Side-chain swaps in a minibinder against a Clostridium LysR regulator

The target is a LysR-family DNA-binding transcriptional regulator from Clostridium.

Target sequence: MNLNQLKYFSVLAKVQHYTKAANILSISQPSLSNSISSLEEELGTELFEKKGRNIFLTKYGRVFLKYVDSALDTLKLGEKEIYKITGSSKGLVDLAYTNDIDSTFLPNIIEKFYNSSNEKSQISFSFNQEDNLAIIDGLQDGRYDLGLCSHVIKTKDIEFLPIKRQNLSVVVSDLHELSNYESVDLRDISSYAMISFNPNNLIYKSITDMFVEVSTTPNVICEVKDIATLASLVNINYGISIVPETQYLNNFNVKVIPINNPFHERFIYLAFSKEKFQSPMVRLFKNFILEQSKIEFL

Starting binder: MIDFSDEQLKEILEYLRERAEYFLEKYEDEEDFYILLNYLQFLALYGKVPKGYEERMKKLAEKYGIELEELEEVAEEVKEELE

This is the structural model for those sequences.
């Protein structure tokens, strides 16, 4: 068996159409078919079955695909690591972050990074929104260089450093009676109509945990996916909400009111591998973030 | 905060984890361990601990019988070794 057979198998399994797969691979359909048949003969089983014009993986094909994709991905990551070590990469930094990180945070810190030196403007970034486990996996296997998480997850080979405070606060319309309060106790706001984030946002659990801590159930009247919709509804006094502190709210006629009970502090953590090689560009950006964190915590 | 090379950062972070494990061998909640570790990181890397985090650490210290002065000594050792 050879890498071309495995590559052809992987592509055919995804596309499930011989002619389309052959076109993607820039080979003839007979060459693709012969390569798959040769692989099947070597394994002693069929990896595909035909039902009319369509093809489908057999149960053996599904088993084998898992391992083929893992092997091909591992080789690709090895090549990527070599390119980063040798400096053949064009200054790309692969960032991953969870969906509860303030949307203004990364753009603001990248802008400051670019403004700090002309040389830094040659560094580009990829942006990958992932859940916590996918970030850990990607840091461990080299898909991502740096992660931004809202909490620490125990692993032996990933470091988590707090880099910015981002507390939760109540947000209300300028017209709401709470707008004149210096702080609020979550027990005292449970009767107000509240707009919540959708449960798919990690911030939802953080907010829910705060209410659980004070044995209170909020009066949620609707759920929204994003802060733009949430802020617009609060702006017209449709309800109150709880959000991470963000400059985004400065565009609305709202008041942001600190929560005095339960006690709460929330951090953005920079996550990175202790073991994986970090290119000079990754180290430069990492160190810039740490320098900005020093200023943040003064 | 002291500027340090990537190798110095790696050594500091490993040392802080080892010291956190020394102070807290057993815990029922992994969060307790990471509260301690992050406290050491604030002291050693930033030279300052956020006010709210000090309150969390005080509760943890009472729970496990940890002396805050010993934690401050760990951070001072890191500073002295870098100088």
């Amino acid at each position: 068996m050879n890498l071309n057979q495995l590559k052809y198998f992987s592509v055919l399994a995804k596309v499930q159409h011989y002619t389309k797969a052959a076109n993607i691979l820039s080979i003839s359909q007979p060459s693709l078919s012969n390569s798959i048949s040769s692989l099947e003969e070597e394994l002693g089983t069929e990896l595909f079955e035909k039902k009319g014009r369509n093809i489908f993986l057999t149960k053996y094909g599904r088993v084998f695909l898992k391992y083929v994709d893992s092997a091909l991905d591992t080789l690709k990551l090895g090549e990527k690591e070599i390119y980063k070590i040798t400096g053949s990469s064009k200054g790309l930094v692969d960032l991953a972050y969870t969906n509860d990180i303030d949307s203004t945070f990364l753009p603001n810190i990248i802008e400051k990074f670019y403004n700090s030196s002309n040389e830094k403007s040659q560094i580009s970034f990829s942006f990958n929104q992932e859940d916590n486990l996918a970030i850990i996996d990607g840091l461990q296997d080299g898909r991502y260089d740096l992660g931004l998480c809202s909490h620490v997850i125990k692993t032996k080979d990933i470091e988590f450093l707090p880099i910015k405070r981002q507390n939760l606060s109540v947000v209300v319309s300028d017209l709401h009676e709470l707008s004149n309060y210096e702080s609020v106790d979550l027990r005292d706001i449970s009767s107000y109509a509240m707009i919540s984030f959708n449960p798919n946002n990690l911030i939802y659990k953080s907010i829910t945990d705060m209410f659980v801590e004070v044995s209170t159930t909020p009066n949620v009247i609707c759920e929204v996916k994003d802060i733009a919709t949430l802020a617009s509804l609060v702006n017209i006094n449709y309800g109150i909400s709880i959000v991470p502190e963000t400059q985004y709210l400065n565009n609305f006629n709202v008041k942001v009111i600190p929560i005095n009970n339960p006690f709460h502090e929330r951090f953005i953590y920079l996550a990175f591998s202790k073991e994986k090689f970090q290119s000079p560009m990754v180290r430069l950006f990492k160190n810039f973030i740490l320098e900005q964190s020093k200023i943040e915590f003064l | 905060m002291i500027d340090f090379s990537d190798e110095q950062l790696k050594e500091i972070l490993e040392y802080l984890r080892e010291r956190a494990e020394y102070f807290l061998e057993k815990y029922e909640d992994e969060e307790d361990f990471y509260i301690l570790l992050n406290y050491l990181q604030f002291l050693a890397l930033y030279g300052k601990v956020p006010k709210g985090y000090e309150e969390r650490m005080k509760k943890l210290a009472e729970k496990y019988g940890i002396e805050l002065e010993e934690l401050e000594e760990v951070a001072e050792e890191v500073k002295e070794e870098l100088e």

Every structure and outcome here is a computer model's prediction, and none has been measured.

The first mutant is K48N. The binder's K48 sits in a loop, where it leans on target L298 and hydrogen-bonds to its backbone. Predicted affinity rises, making this the working design. N48 bonds to the backbone of target F297 instead, so a short amide may fit this end of the target more neatly than a flexible lysine.

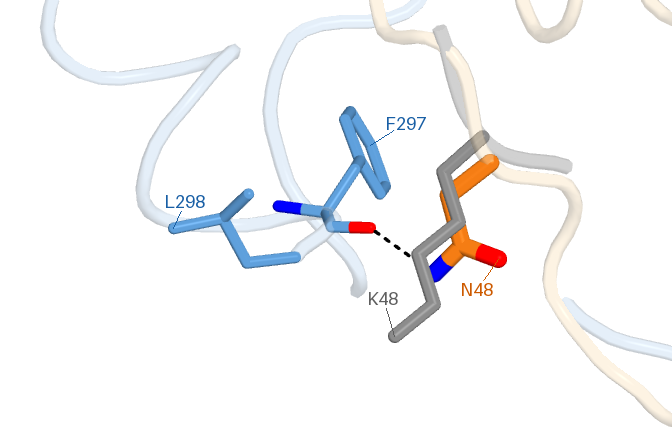
K48N near target F297 and L298, with the old side chain in gray, the new one in orange and target residues in blue. The close-ups each come from a single predicted structure, whose polar contacts are dashed; the discussion ignores those that don't recur across predictions.

Next comes Y34F in helix 2, where the tyrosine rests against target V152 and K154. The mutant is predicted to bind better, and the swap is kept. F34 also reaches target I153 and F160, while binder E21 and E30 gain bonds to target K154, and R17 gains one to the target's I158 backbone. Losing the hydroxyl probably lets the ring settle into a largely nonpolar patch.

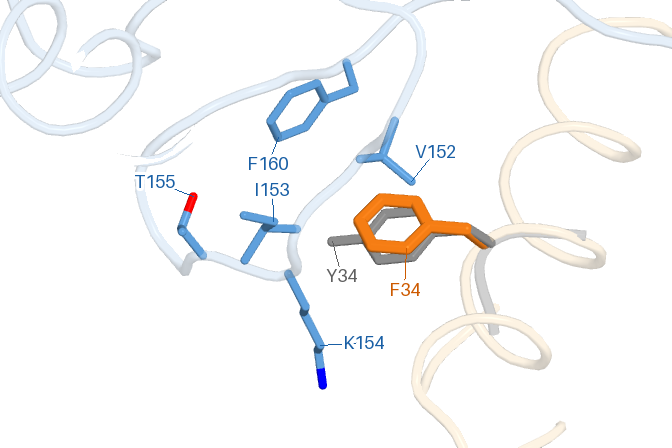
Y34F beside target V152, I153, K154 and F160.

G1, N29, Y33 and H41 arrive together through M1G, D29N, F33Y and Q41H. In the loops, M1 touches target K294 and D29 has no lasting partner. In helix 2, F33 lies against target K154, and Q41 meets target L161 and the F160 backbone. The set is superior by the score and carries forward. Y33 stays on K154, H41 spans target L161 and P162, and G1 and N29 make little or no contact. The histidine ring may cover that nonpolar surface better, but no single swap can take the credit.

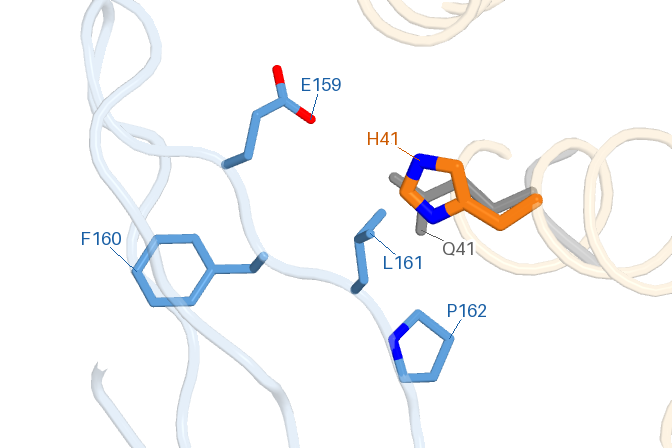
Q41H against target E159 through P162.

The next mutant combines L9W, E30F, F42Y and Y53F. L9 in helix 1 touches target L290, E30 in helix 2 bonds to the target's K154 backbone, F42 sits among target P162, F267 and F297, and Y53 in helix 3 meets target E265 and F267. It ranks far worse and is dropped. The model cannot place it reliably, so there are no new contacts to read. Crowding by tryptophan, a lost hydrogen bond and a buried hydroxyl are all possible causes.

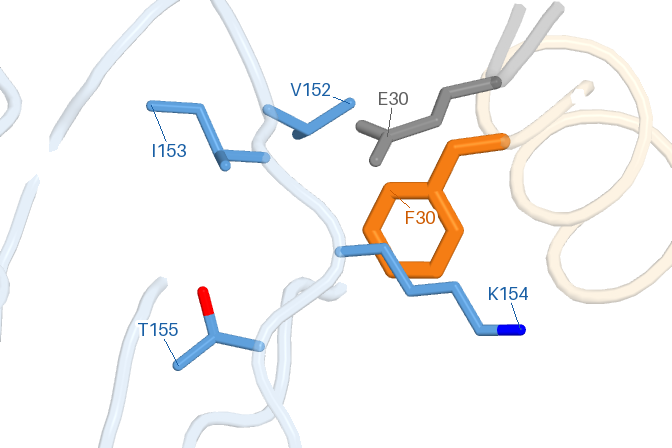
E30F overlaid on the earlier design's pose, near target V152 through T155.

G1M, Y33F, H41Q and N48K restore four starting residues. Beforehand, G1 grazes target E291 and K294, Y33 touches target K154, H41 covers target L161 and P162, and N48 bonds to the target's F297 backbone. Predicted affinity falls, so the working design stands. Q41 misses P162, and K48 bonds to the K294 backbone instead. That fits the earlier gains, though it doesn't separate their causes.

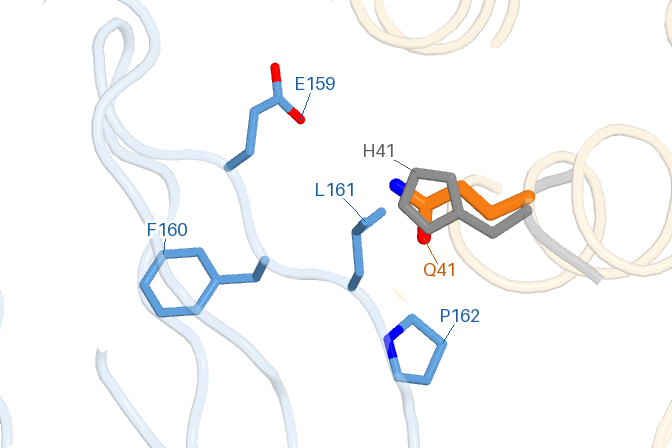
H41Q alongside target F160, L161 and P162.

N38D and Y53H follow. N38 in helix 2 touches target P162 and hydrogen-bonds to target Y269, while Y53 lies on target E265 and F267. The pair is expected to help, and both join the working design. D38 keeps the old contacts and also presses against Y269, while H53 retains only F267. A carboxylate may accept the tyrosine's hydrogen bond more strongly, although neither swap is tested alone.

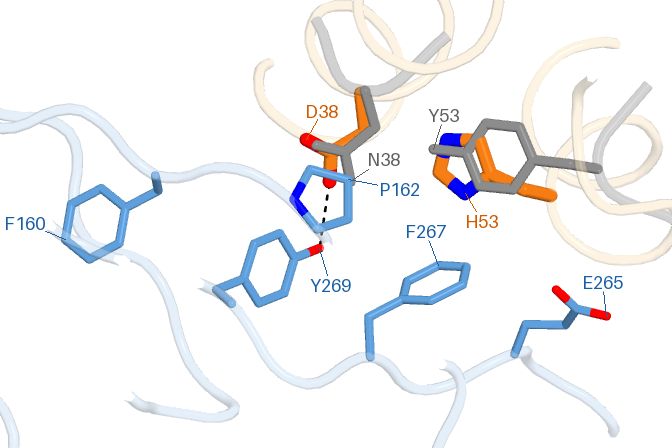
N38D and Y53H with target P162, E265, F267 and Y269.

Another mutant carries I2R, L16F, E25G and E54K. Only I2, in the opening loop, has a consistent target partner, L290. The ranking is essentially unchanged, and the swaps are left behind. R2 merely brushes target K294, and the other three still lack stable contacts, which may be why so much chemical change matters so little.

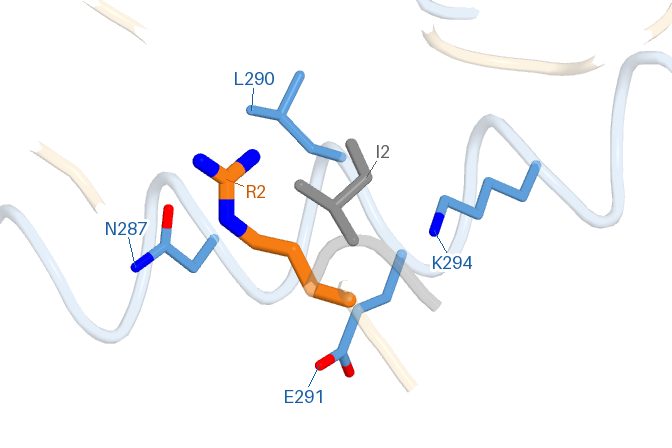
I2R near target N287, L290, E291 and K294.

E21D shortens a helix 1 side chain that forms a salt bridge with target K154. Predicted binding holds about level, and E21 stays. Aspartate makes the same bridge, presumably because the lysine is flexible enough to cover the difference.

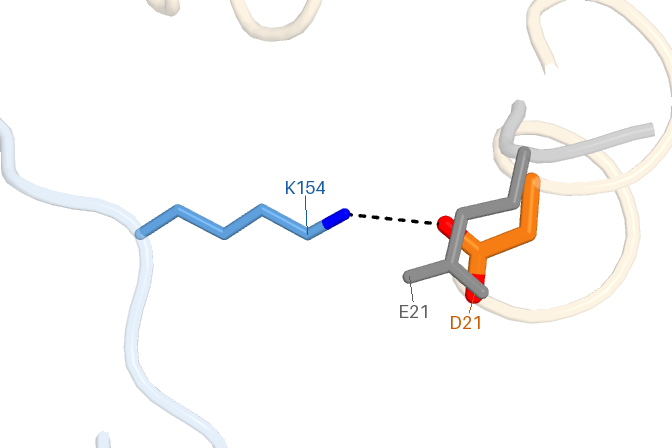
E21D opposite target K154.

Then come E30Y, F34Y, D38L and R56Q. E30 and F34 hold the target's V152 to K154 loop, D38 engages target P162 and Y269, and R56 in helix 3 skims target E265. This mutant is far inferior by the score and is discarded. No trustworthy pose emerges. It undoes the favorable Y34F and replaces two hydrogen-bonding carboxylates, so several losses may be adding up.

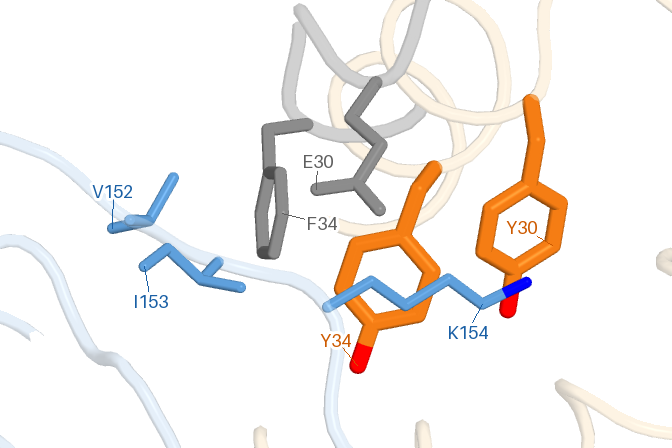
F34Y and E30Y superimposed on the earlier design's pose, by target V152, I153 and K154.

I2G, F42Y, L45F and N48E are tried as a group. I2 touches target L290, F42 contacts target P162, F267 and F297, L45 in helix 2 rests on target L161, and N48 bonds to the F297 backbone. Predicted affinity falls sharply, and none is kept. Y42 has the same neighbors, but G2 leaves L290, F45 leaves L161, and E48 trades the hydrogen bond for contact with target L298. Those losses could be responsible, as could a hydroxyl in nonpolar surroundings.

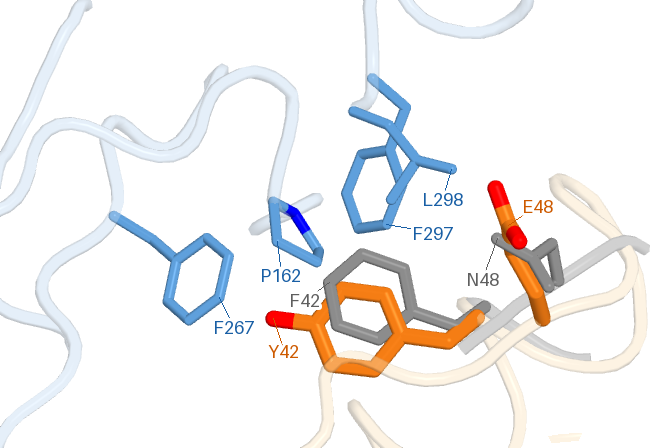
F42Y and N48E among target P162, F267, F297 and L298.

Y33E replaces the ring lying along target K154 with an acid. It is predicted to bind worse, so Y33 remains. E33 does form a salt bridge with K154, but binder E21 loses its own bridge and E30 loses its backbone bond. The extra acid seems to compete for a lysine that already has partners.

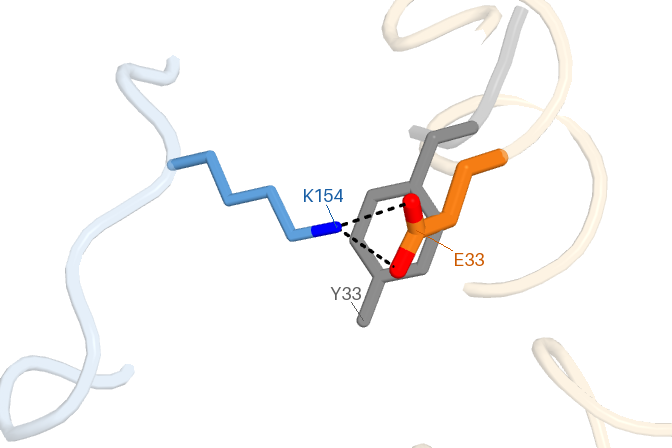
Y33E next to target K154.

L13I and N48I come next. L13 in helix 1 nestles against target E159, L161 and F272, and N48 supplies the bond to the target's F297 backbone. The pair is expected to hurt and is set aside. I13 keeps the same partners, while I48 touches target F297 and L298 without the hydrogen bond. That loss is a plausible cause, though isoleucine's branching may also suit helix 1 less well.

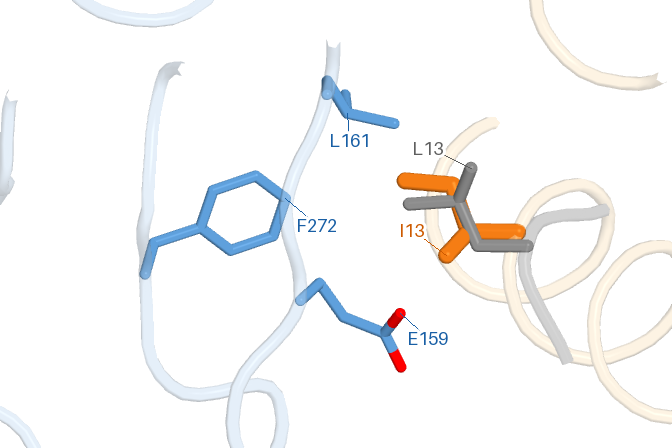
L13I facing target E159, L161 and F272.

E21Q removes the binder's charge from the salt bridge with target K154. The predicted effect is negligible, and the working design keeps E21. Q21 hydrogen-bonds to the same lysine. Taken with E21D, this suggests that a polar partner is enough here.

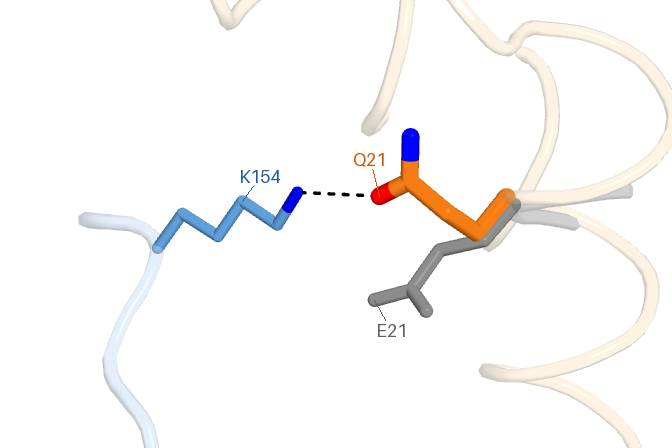
E21Q with target K154.

G1Q, L13F, R17N and Y27W change helix 1 and its flanking loops. G1 hardly reaches the target, L13 meets target E159, L161 and F272, and Y27 hydrogen-bonds to target K154. R17 pairs with E159 and bonds to the target backbone at T155, K156 and I158. The mutant ranks about the same and is not adopted. Q1 stays peripheral, F13 keeps leucine's partners, W27 lies against K154, and N17 bonds to target E159 and K274. New contacts, including a salt bridge from binder K10 to target E275, may offset the lost ones.

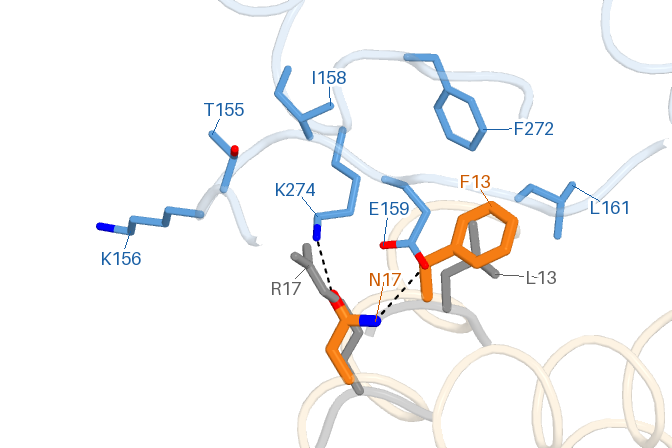
L13F and R17N near target T155, K156, I158, E159, L161, F272 and K274.

The best design overall is therefore the one reached with N38D and Y53H, which also carries M1G, D29N, F33Y, Y34F, Q41H and K48N. It is predicted to bind far better than the start, with a confidently modelled interface.

Final binder: GIDFSDEQLKEILEYLRERAEYFLEKYENEEDYFILLDYLHFLALYGNVPKGHEERMKKLAEKYGIELEELEEVAEEVKEELE

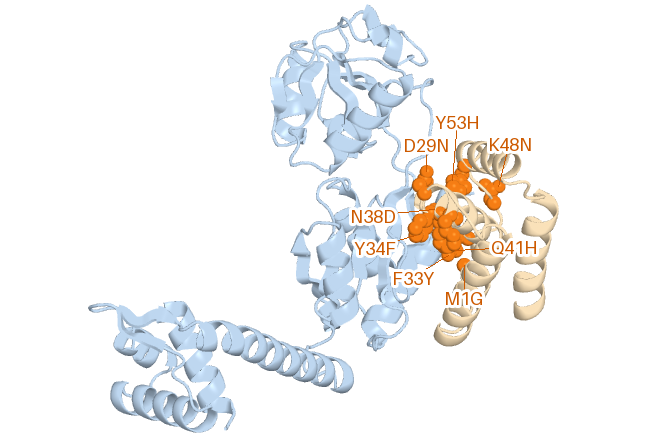
The final complex, with the target pale blue, the binder pale orange and side chains that differ from the start as orange spheres.

The predictions favor an interface carried mainly by the binder's helix 2, with F34 on the target's V152 to K154 loop, F42 and Y46 around target P162 and F297, and L45 on target L161. The clearest preferences, each shown by a single swap, are phenylalanine over tyrosine at 34 and a short, backbone-bonding asparagine over lysine at 48. D38 facing target Y269, H41 on L161 and P162, and H53 on target F267 are favored only as members of groups.

Around target K154, the predictions favor a ring at binder position 33 and accept glutamate, aspartate or glutamine at 21. Helix 1 looks more forgiving, with room for leucine or phenylalanine at 13. They argue against an acid at 33 and, with less certainty about individual swaps, against combinations that add a hydroxyl at 42, enlarge 45, or give up the hydrogen bonds at 30, 38 or 48.